Student: A phenylalanine on one of the target's helices lies against a leucine and a tryptophan of our starting nanobody. The target is a polymerase nucleotidyl transferase domain-containing protein from Thermoprotei, possibly just one domain of it.

Target: MLERLCEIYSKFTPKLVVIFGSYARGDYTDQSDIDVLIVSDVFPRDPRKGFAITYSIEFPKVMPIAMNTQVFLKKLEGGSTFILEIIEDGKILCGDEEFKKEVLKKYSEIRRKFKRKGKLWEYMEL

Starting nanobody: QLQLVETGGGLVKPGGSLRLSCVVSGFSISRYGMAWVRQAPGKELEWVSSISRNKDDTYYEDSVKGRFTISTDNAKNTLYLQMSSLKPEDTAVYYCARENYKGDWVGLKHWGQGTQVTVSS

Backbone model:
């Protein structure tokens, strides 16, 4: 199933496809969703619209987050702990190699500003 | 056991009106954001409208703004979509769904079976 995600989303020419949540951590159950982040220039900024165009009734357990590339970068650069957690815990399945390198570099720079204990993130005032 | 049942669809002429209902059991709609989505034949799913968890905020897709109104009756655990000035492009199966939040991001989980709306002369 996970290998097919890159094929399923290829029509969006994604910059990044990342599984996250329990499937990335390996602690999923039969009841768990397959959480996937797709980053692309073609996605609308409205998350509800993005969800609708990426969700498939044929794959009901796959729960997509379709994020416009600029929205993603702005959230990462702004220190969104949601994005940081996805990058830290997630598994990148595919995307643009130059974009991936850029993301990991920005992540490293922003990550230093936080302490993490499990699911709790603390911004460090330096 | 979660169940969402859409009703109120049918055949209507352009310019007409319909009110869709979604009766929910197994959870209280007063505690969750709720949404309407639709799928026309051969097309992708399209988000139509949402109402926030506290019911203070409503959101609409651009092509339906001013024509559709989302609302709830929490006492009846029922979600509504009042549709007016209907157009042939509104023809679709309409689903209600519960919103599911991950951080700032919104997805949809737990769907009804859908109700057909056909707008035709």
């Amino acid at each position: 199933m996970l290998e097919r995600l890159c094929e399923i989303y290829s029509k969006f020419t994604p910059k990044l496809v990342v599984i996250f949540g329990s499937y990335a951590r390996g602690d999923y159950t039969d009841q768990s969703d397959i959480d996937v982040l797709i980053v692309s220039d073609v996605f609308p900024r409205d998350p509800r619209k993005g969800f609708a165009i990426t969700y498939s009734i044929e794959f009901p357990k796959v729960m997509p987050i379709a994020m416009n590339t600029q929205v993603f970068l702005k959230k990462l650069e702004g220190g969104s702990t949601f994005i940081l957690e996805i990058i830290e815990d997630g598994k990148i399945l595919c995307g643009d190699e130059e974009f991936k390198k850029e993301v990991l570099k920005k992540y490293s720079e922003i990550r230093r500003k936080f302490k993490r204990k499990g699911k709790l993130w603390e911004y460090m005032e330096l | 056991q979660l169940q969402l049942v859409e009703t109120g669809g049918g055949l209507v002429k352009p310019g007409g009106s319909l009110r869709l209902s979604c009766v929910v059991s197994g959870f209280s709609i007063s505690r969750y954001g709720m949404a309407w989505v639709r799928q026309a034949p051969g097309k992708e799913l399209e988000w139509v409208s949402s109402i926030s968890r506290n019911k203070d905020d409503t959101y609409y897709e651009d092509s339906v703004k001013g024509r559709f109104t989302i609302s709830t009756d929490n006492a009846k655990n029922t979600l509504y979509l009042q549709m007016s000035s209907l157009k042939p492009e509104d023809t679709a199966v309409y689903y209600c769904a519960r919103e599911n939040y991950k951080g700032d991001w919104v997805g949809l989980k737990h769907w009804g079976q859908g109700t057909q709306v056909t707008v035709s002369s």

How do they meet?

Tutor: That residue is Phe51, numbering sequentially along each chain rather than by an antibody scheme. The binder's CDR3 loop covers it and the target's Pro47, Arg48 and Ile65, and forms salt bridges with target Asp33, Asp35, Arg48 and Lys75. Every structure and binding outcome here comes from prediction, not measurement. Each round is compared with the reference, the best design so far.

Student: What comes of changing the binder's valine 106 to aspartate, in CDR3?

Tutor: Predicted affinity is much lower. Valine rests against target Arg48, while the aspartate variant cannot be placed reliably. Aspartate could in principle pair with arginine, but the result suggests that nonpolar contact matters more here.

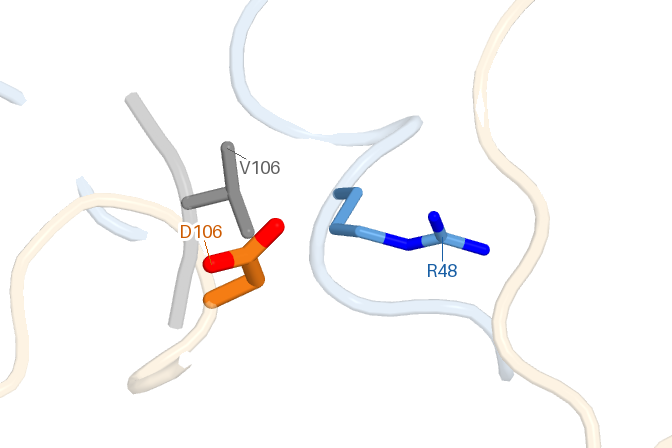
Valine 106 to aspartate beside target Arg48, with the old side chain gray, the new one orange and target residues blue. In every panel, a dashed line is a polar contact in that particular model; the description keeps to bonds found in a majority of the models.

Student: What about aspartate 104 to glutamine with valine 106 to tryptophan, both in CDR3?

Tutor: Predicted affinity is much higher, and this becomes the reference. Trp106 spreads over target Pro47, Arg48 and Phe51, where valine reaches only Arg48. Gln104 gives up the salt bridge to target Lys75 and finds no lasting partner. Among other shifts, binder Lys102 gains a salt bridge to target Asp33, and binder Glu99 loses its bridge to Arg48. The broad ring plausibly helps, but this round cannot separate the substitutions.

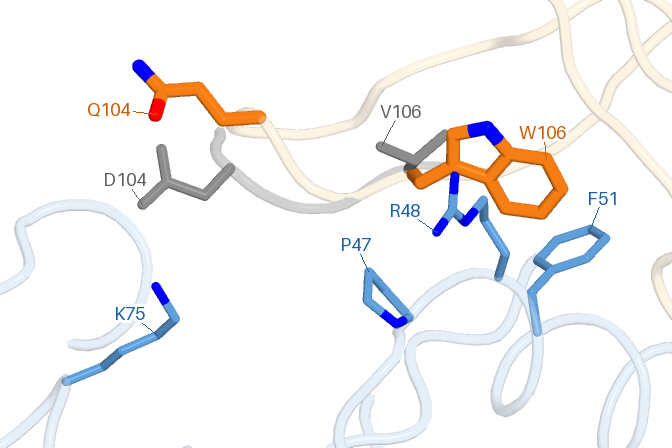
Aspartate 104 to glutamine and valine 106 to tryptophan, with target Pro47, Arg48, Phe51 and Lys75.

Student: And the neighboring tryptophan 105 to glutamine?

Tutor: That lowers predicted affinity. Trp105 nestles among target Pro47, Ile65, Met67, Val71 and Lys75, whereas glutamine meets only Ile65 and Phe82. A smaller, polar side chain probably covers this largely hydrophobic patch poorly.

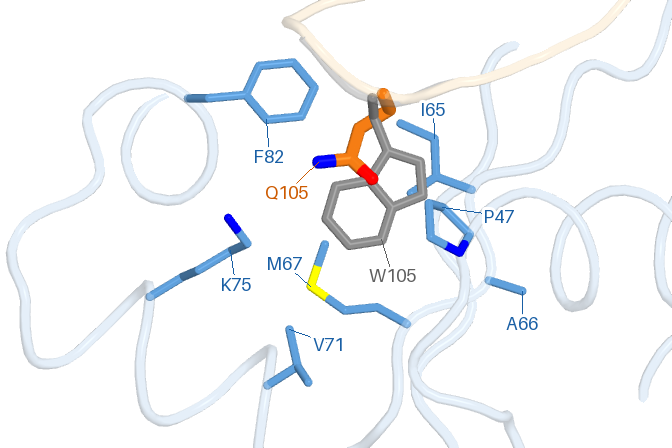
Tryptophan 105 to glutamine among target residues including Pro47, Ile65, Met67 and Phe82.

Student: How does leucine 108 to phenylalanine fare, further along CDR3?

Tutor: It gives far lower predicted affinity. Leu108 sits against target Phe51, and with phenylalanine no dependable complex emerges. Pairing aromatic rings sounds attractive, but a rigid ring may not fit the space leucine occupies.

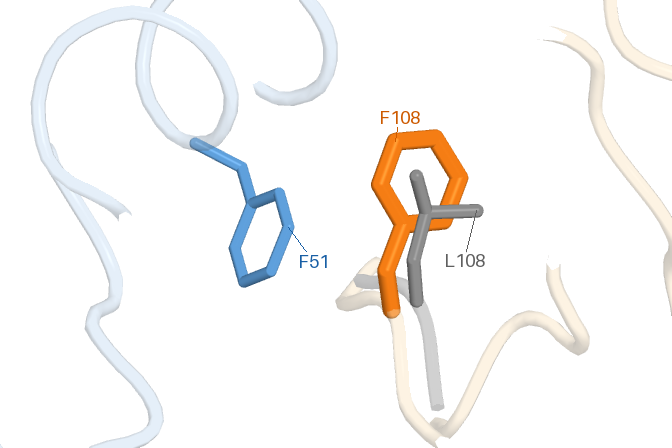
Leucine 108 to phenylalanine beside target Phe51.

Student: Suppose the binder goes back from tryptophan 106 to valine, keeping Gln104?

Tutor: Predicted affinity falls sharply. The ring that covers target Pro47, Arg48 and Phe51 is gone, and the binder's placement becomes uncertain. This isolates position 106 and points to tryptophan as the source of the earlier gain.

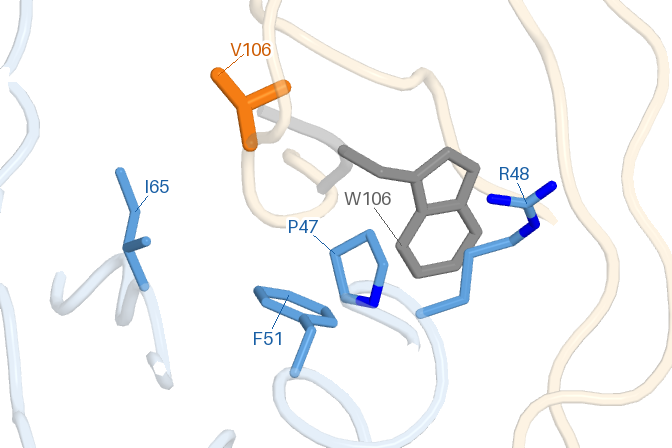
Tryptophan 106 to valine, with target Pro47, Arg48, Phe51 and Ile65.

Student: What does glycine 107 to isoleucine do in the same loop?

Tutor: Predicted affinity is higher, so the reference now carries Gln104, Trp106 and Ile107. Glycine, with no side chain, only grazes target Phe51. Isoleucine presses against both Phe51 and Met63, apparently filling an open hydrophobic space.

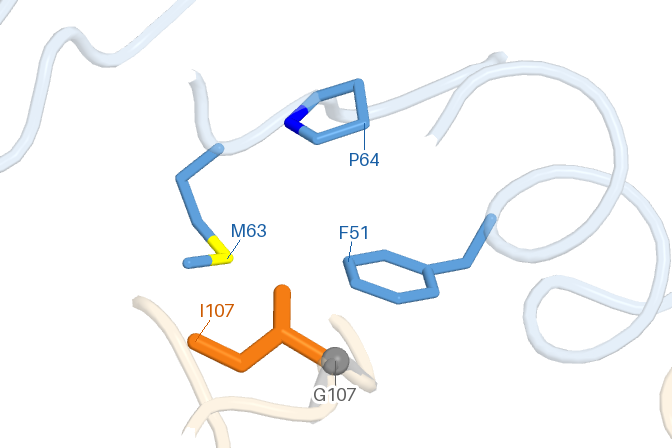
Glycine 107 to isoleucine, with target Phe51, Met63 and Pro64.

Student: And tyrosine 59 to asparagine, in CDR2, together with isoleucine 107 to tyrosine?

Tutor: The pair has much lower predicted affinity. Binder position 59 still touches target Arg48, and 107 still touches Phe51 and Met63, although framework Leu45 loses target Ile57. These contacts explain little, and neither substitution can take the blame alone.

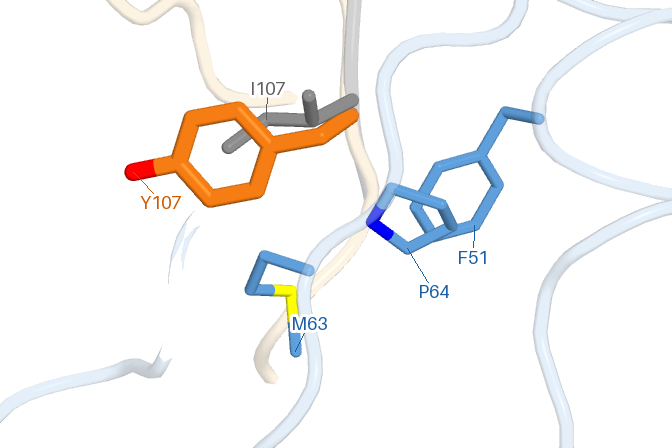
Isoleucine 107 to tyrosine, with target Phe51, Met63 and Pro64.

Student: What happens with tryptophan 106 to valine now that Ile107 is present?

Tutor: Predicted affinity is lower. Valine keeps target Arg48 but loses Pro47 and Phe51. The binder's Ser50 gains a hydrogen bond to Arg48 and its Glu99 a salt bridge, yet these do not seem to make up for the missing ring.

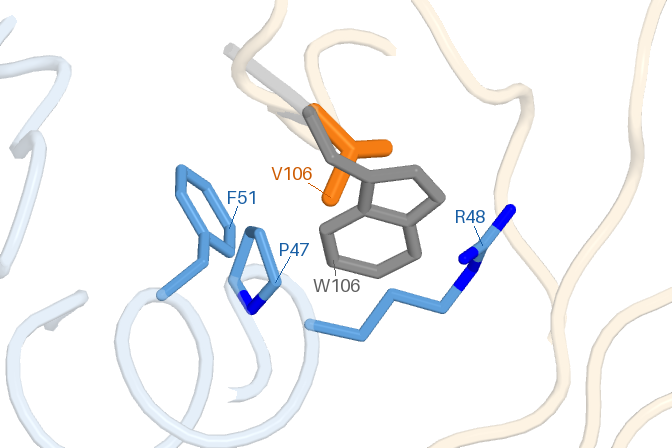
Tryptophan 106 to valine, with target Pro47, Arg48 and Phe51.

Student: And tryptophan 105 to glutamine in this reference?

Tutor: Here predicted affinity is far lower. Glutamine again trades tryptophan's broad coverage for target Ile65 and Phe82 alone. The contacts do not show why the penalty is larger this time.

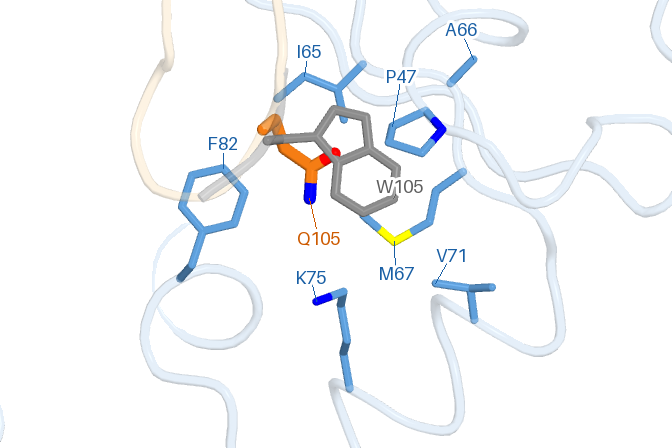
Tryptophan 105 to glutamine, with target residues including Ile65, Met67, Val71 and Phe82.

Student: In CDR2, what about tyrosine 59 to arginine?

Tutor: Predicted affinity goes down. Tyrosine lies against target Arg48, while the new arginine hardly reaches it, perhaps because the positive charges repel.

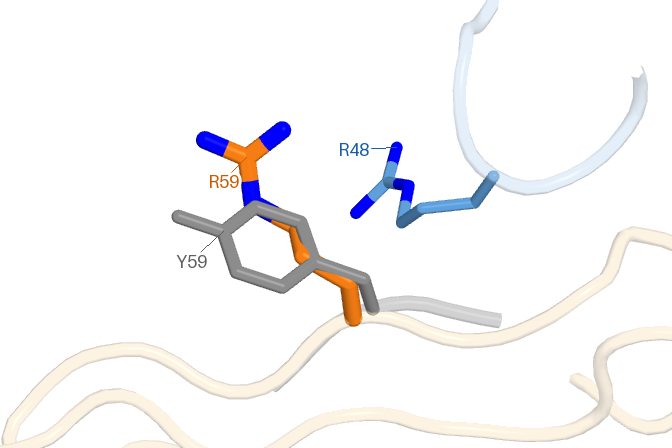
Tyrosine 59 to arginine beside target Arg48.

Student: And tyrosine 59 to histidine?

Tutor: Predicted affinity is essentially unchanged, and the reference keeps tyrosine. Histidine preserves the contact with target Arg48, which suggests that either flat ring can serve.

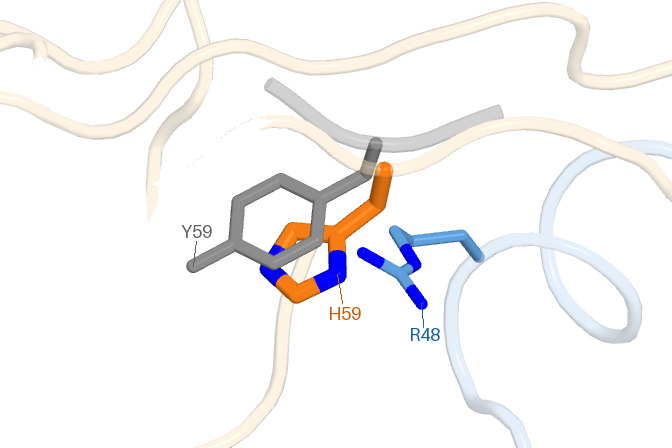
Tyrosine 59 to histidine beside target Arg48.

Student: What follows from isoleucine 107 to alanine in CDR3?

Tutor: A large drop in predicted affinity. Alanine still meets target Phe51, but its methyl group appears too short to reach Met63 as isoleucine does.

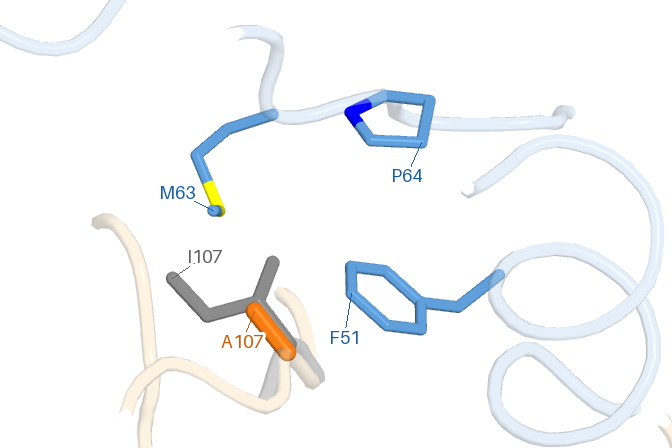
Isoleucine 107 to alanine, with target Phe51, Met63 and Pro64.

Student: How about tryptophan 106 to valine combined with lysine 109 to tyrosine, also in CDR3?

Tutor: Predicted affinity is much lower. Val106 touches target Pro47 and Arg48 but not Phe51, and binder Ser50 and Glu99 again bond to Arg48. Tyr109 replaces the salt bridge to target Asp33 with a hydrogen bond and leans on Asp33 and Met63. Valine is already unfavorable alone; losing the charge may add to the cost, but tyrosine is not tested separately.

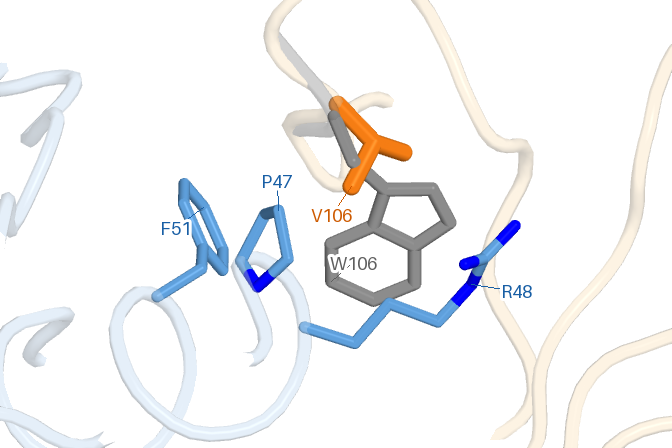
Tryptophan 106 to valine beside target Pro47, Arg48 and Phe51.

Student: And the binder's leucine 108 to valine with lysine 109 to glutamate?

Tutor: This round also leaves predicted affinity far lower, with no trustworthy arrangement of the complex. Valine shortens the side chain that meets target Phe51, and glutamate puts a negative charge where lysine pairs with target Asp33. Either or both could be responsible.

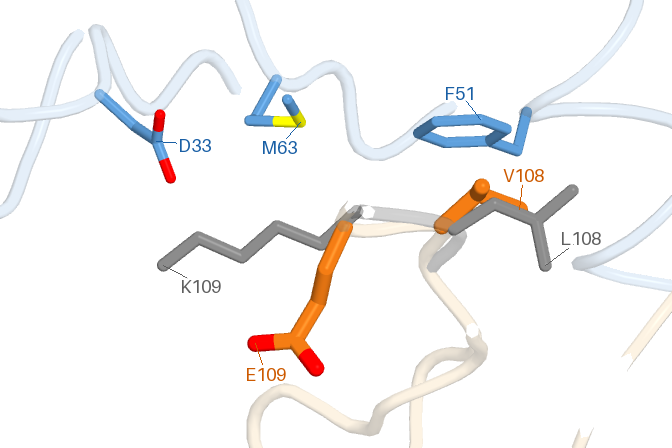
Leucine 108 to valine and lysine 109 to glutamate, with target Asp33, Phe51 and Met63.

Student: What does lysine 109 to arginine do by itself?

Tutor: It lowers predicted affinity. Both side chains form the salt bridge with target Asp33, so the contacts leave the difference unexplained. Keeping the charge does not guarantee an equivalent result.

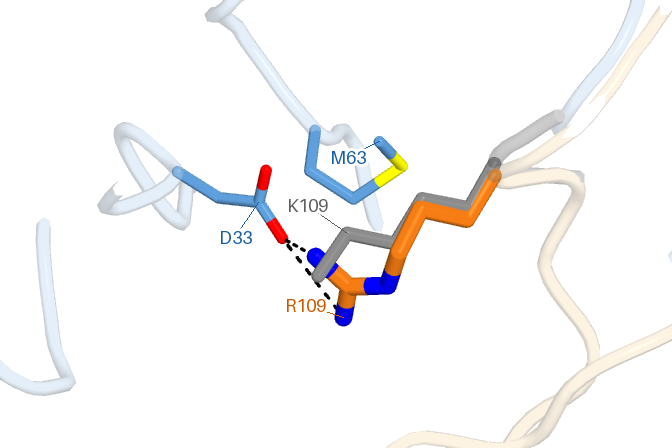
Lysine 109 to arginine, with target Asp33 and Met63.

Student: And isoleucine 107 to tryptophan in that loop?

Tutor: Predicted affinity is much lower. Tryptophan keeps target Phe51 but loses Met63. Binder Lys102 also loses its salt bridges to target Asp33 and Asp35, and binder Leu45 parts from target Ile57. The binder's Gln104 and Trp105 newly touch target Lys75 and Phe20, respectively, so the bulky ring may be displacing the loop.

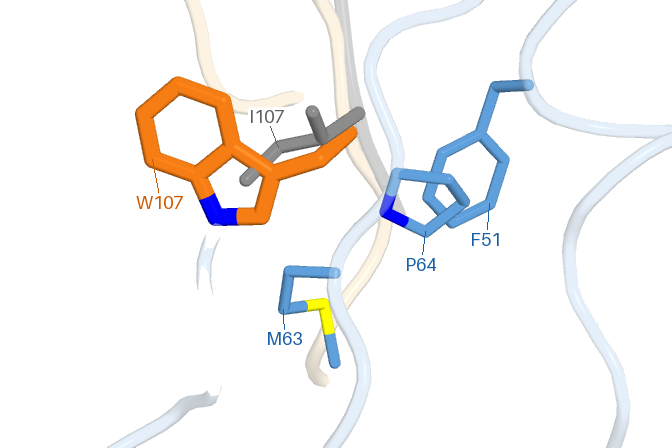
Isoleucine 107 to tryptophan, with target Phe51, Met63 and Pro64.

Student: What about glutamine 104 to aspartate, the binder's original residue?

Tutor: Predicted affinity is higher, making this the reference. Glutamine has no stable partner, while aspartate restores the salt bridge to target Lys75, the likely reason for the gain. A successful pair of substitutions can thus include one that is worth undoing.

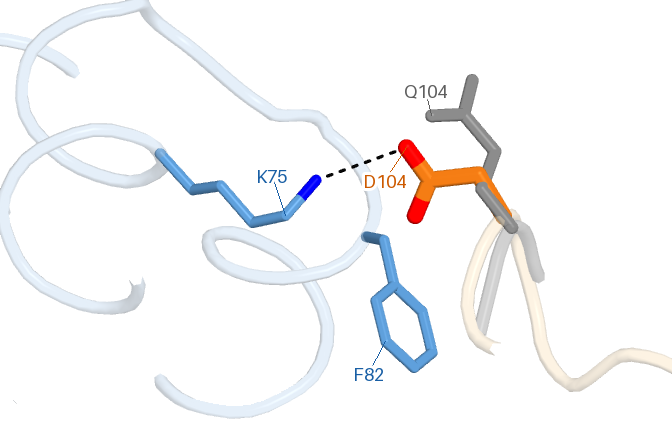
Glutamine 104 to aspartate, with target Lys75 and Phe82.

Student: And leucine 108 to threonine in CDR3?

Tutor: Predicted affinity drops steeply, and the binder has no reliable placement. Threonine is shorter and more polar than leucine, so it probably cannot supply the same hydrophobic contact with target Phe51.

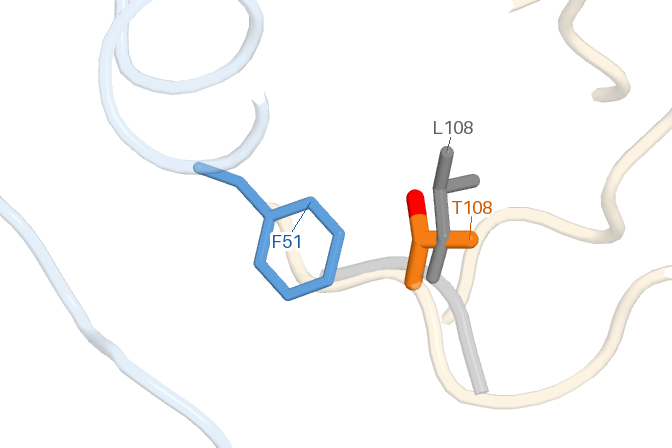
Leucine 108 to threonine beside target Phe51.

Student: Which design comes out best overall?

Tutor: The one that differs from the start by valine 106 to tryptophan and glycine 107 to isoleucine. Its predicted affinity is much higher than the starting nanobody's, and its interface is modelled with confidence.

Final design: QLQLVETGGGLVKPGGSLRLSCVVSGFSISRYGMAWVRQAPGKELEWVSSISRNKDDTYYEDSVKGRFTISTDNAKNTLYLQMSSLKPEDTAVYYCARENYKGDWWILKHWGQGTQVTVSS

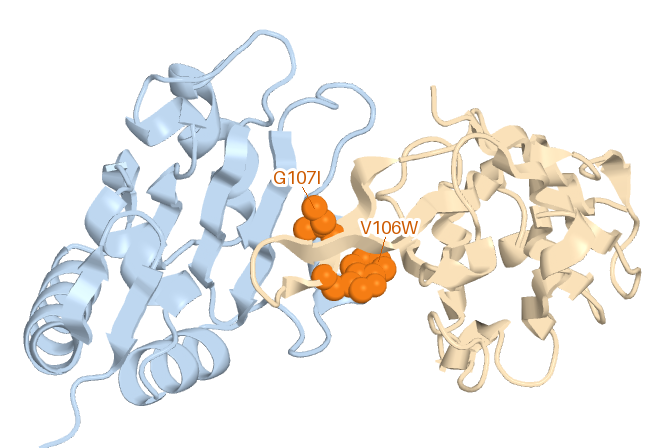
The whole final complex, with the target pale blue, the binder pale orange and the substituted side chains, Trp106 and Ile107, as orange spheres.

Student: So what does this target want from a binder?

Tutor: The predictions favor a closely fitted hydrophobic stretch in CDR3. Binder Trp105 covers the patch around target Ile65 and Met67, and Trp106 spans target Pro47, Arg48 and Phe51. Medium-sized aliphatic side chains suit the next positions, with Ile107 reaching target Phe51 and Met63, and Leu108 against Phe51.

Around that core they favor complementary charges: binder Asp104 for target Lys75, and binder Lys109, in preference to arginine, for target Asp33. Tyrosine or histidine at binder position 59 suits target Arg48. The binder's Lys102 and framework Glu44, Leu45, Trp47, Tyr95 and Trp111 also make contact, though no round varies them.

The predictions argue against small or polar replacements at binder positions 105 and 106, tiny or very bulky residues at 107, phenylalanine or threonine at 108, and arginine at 59.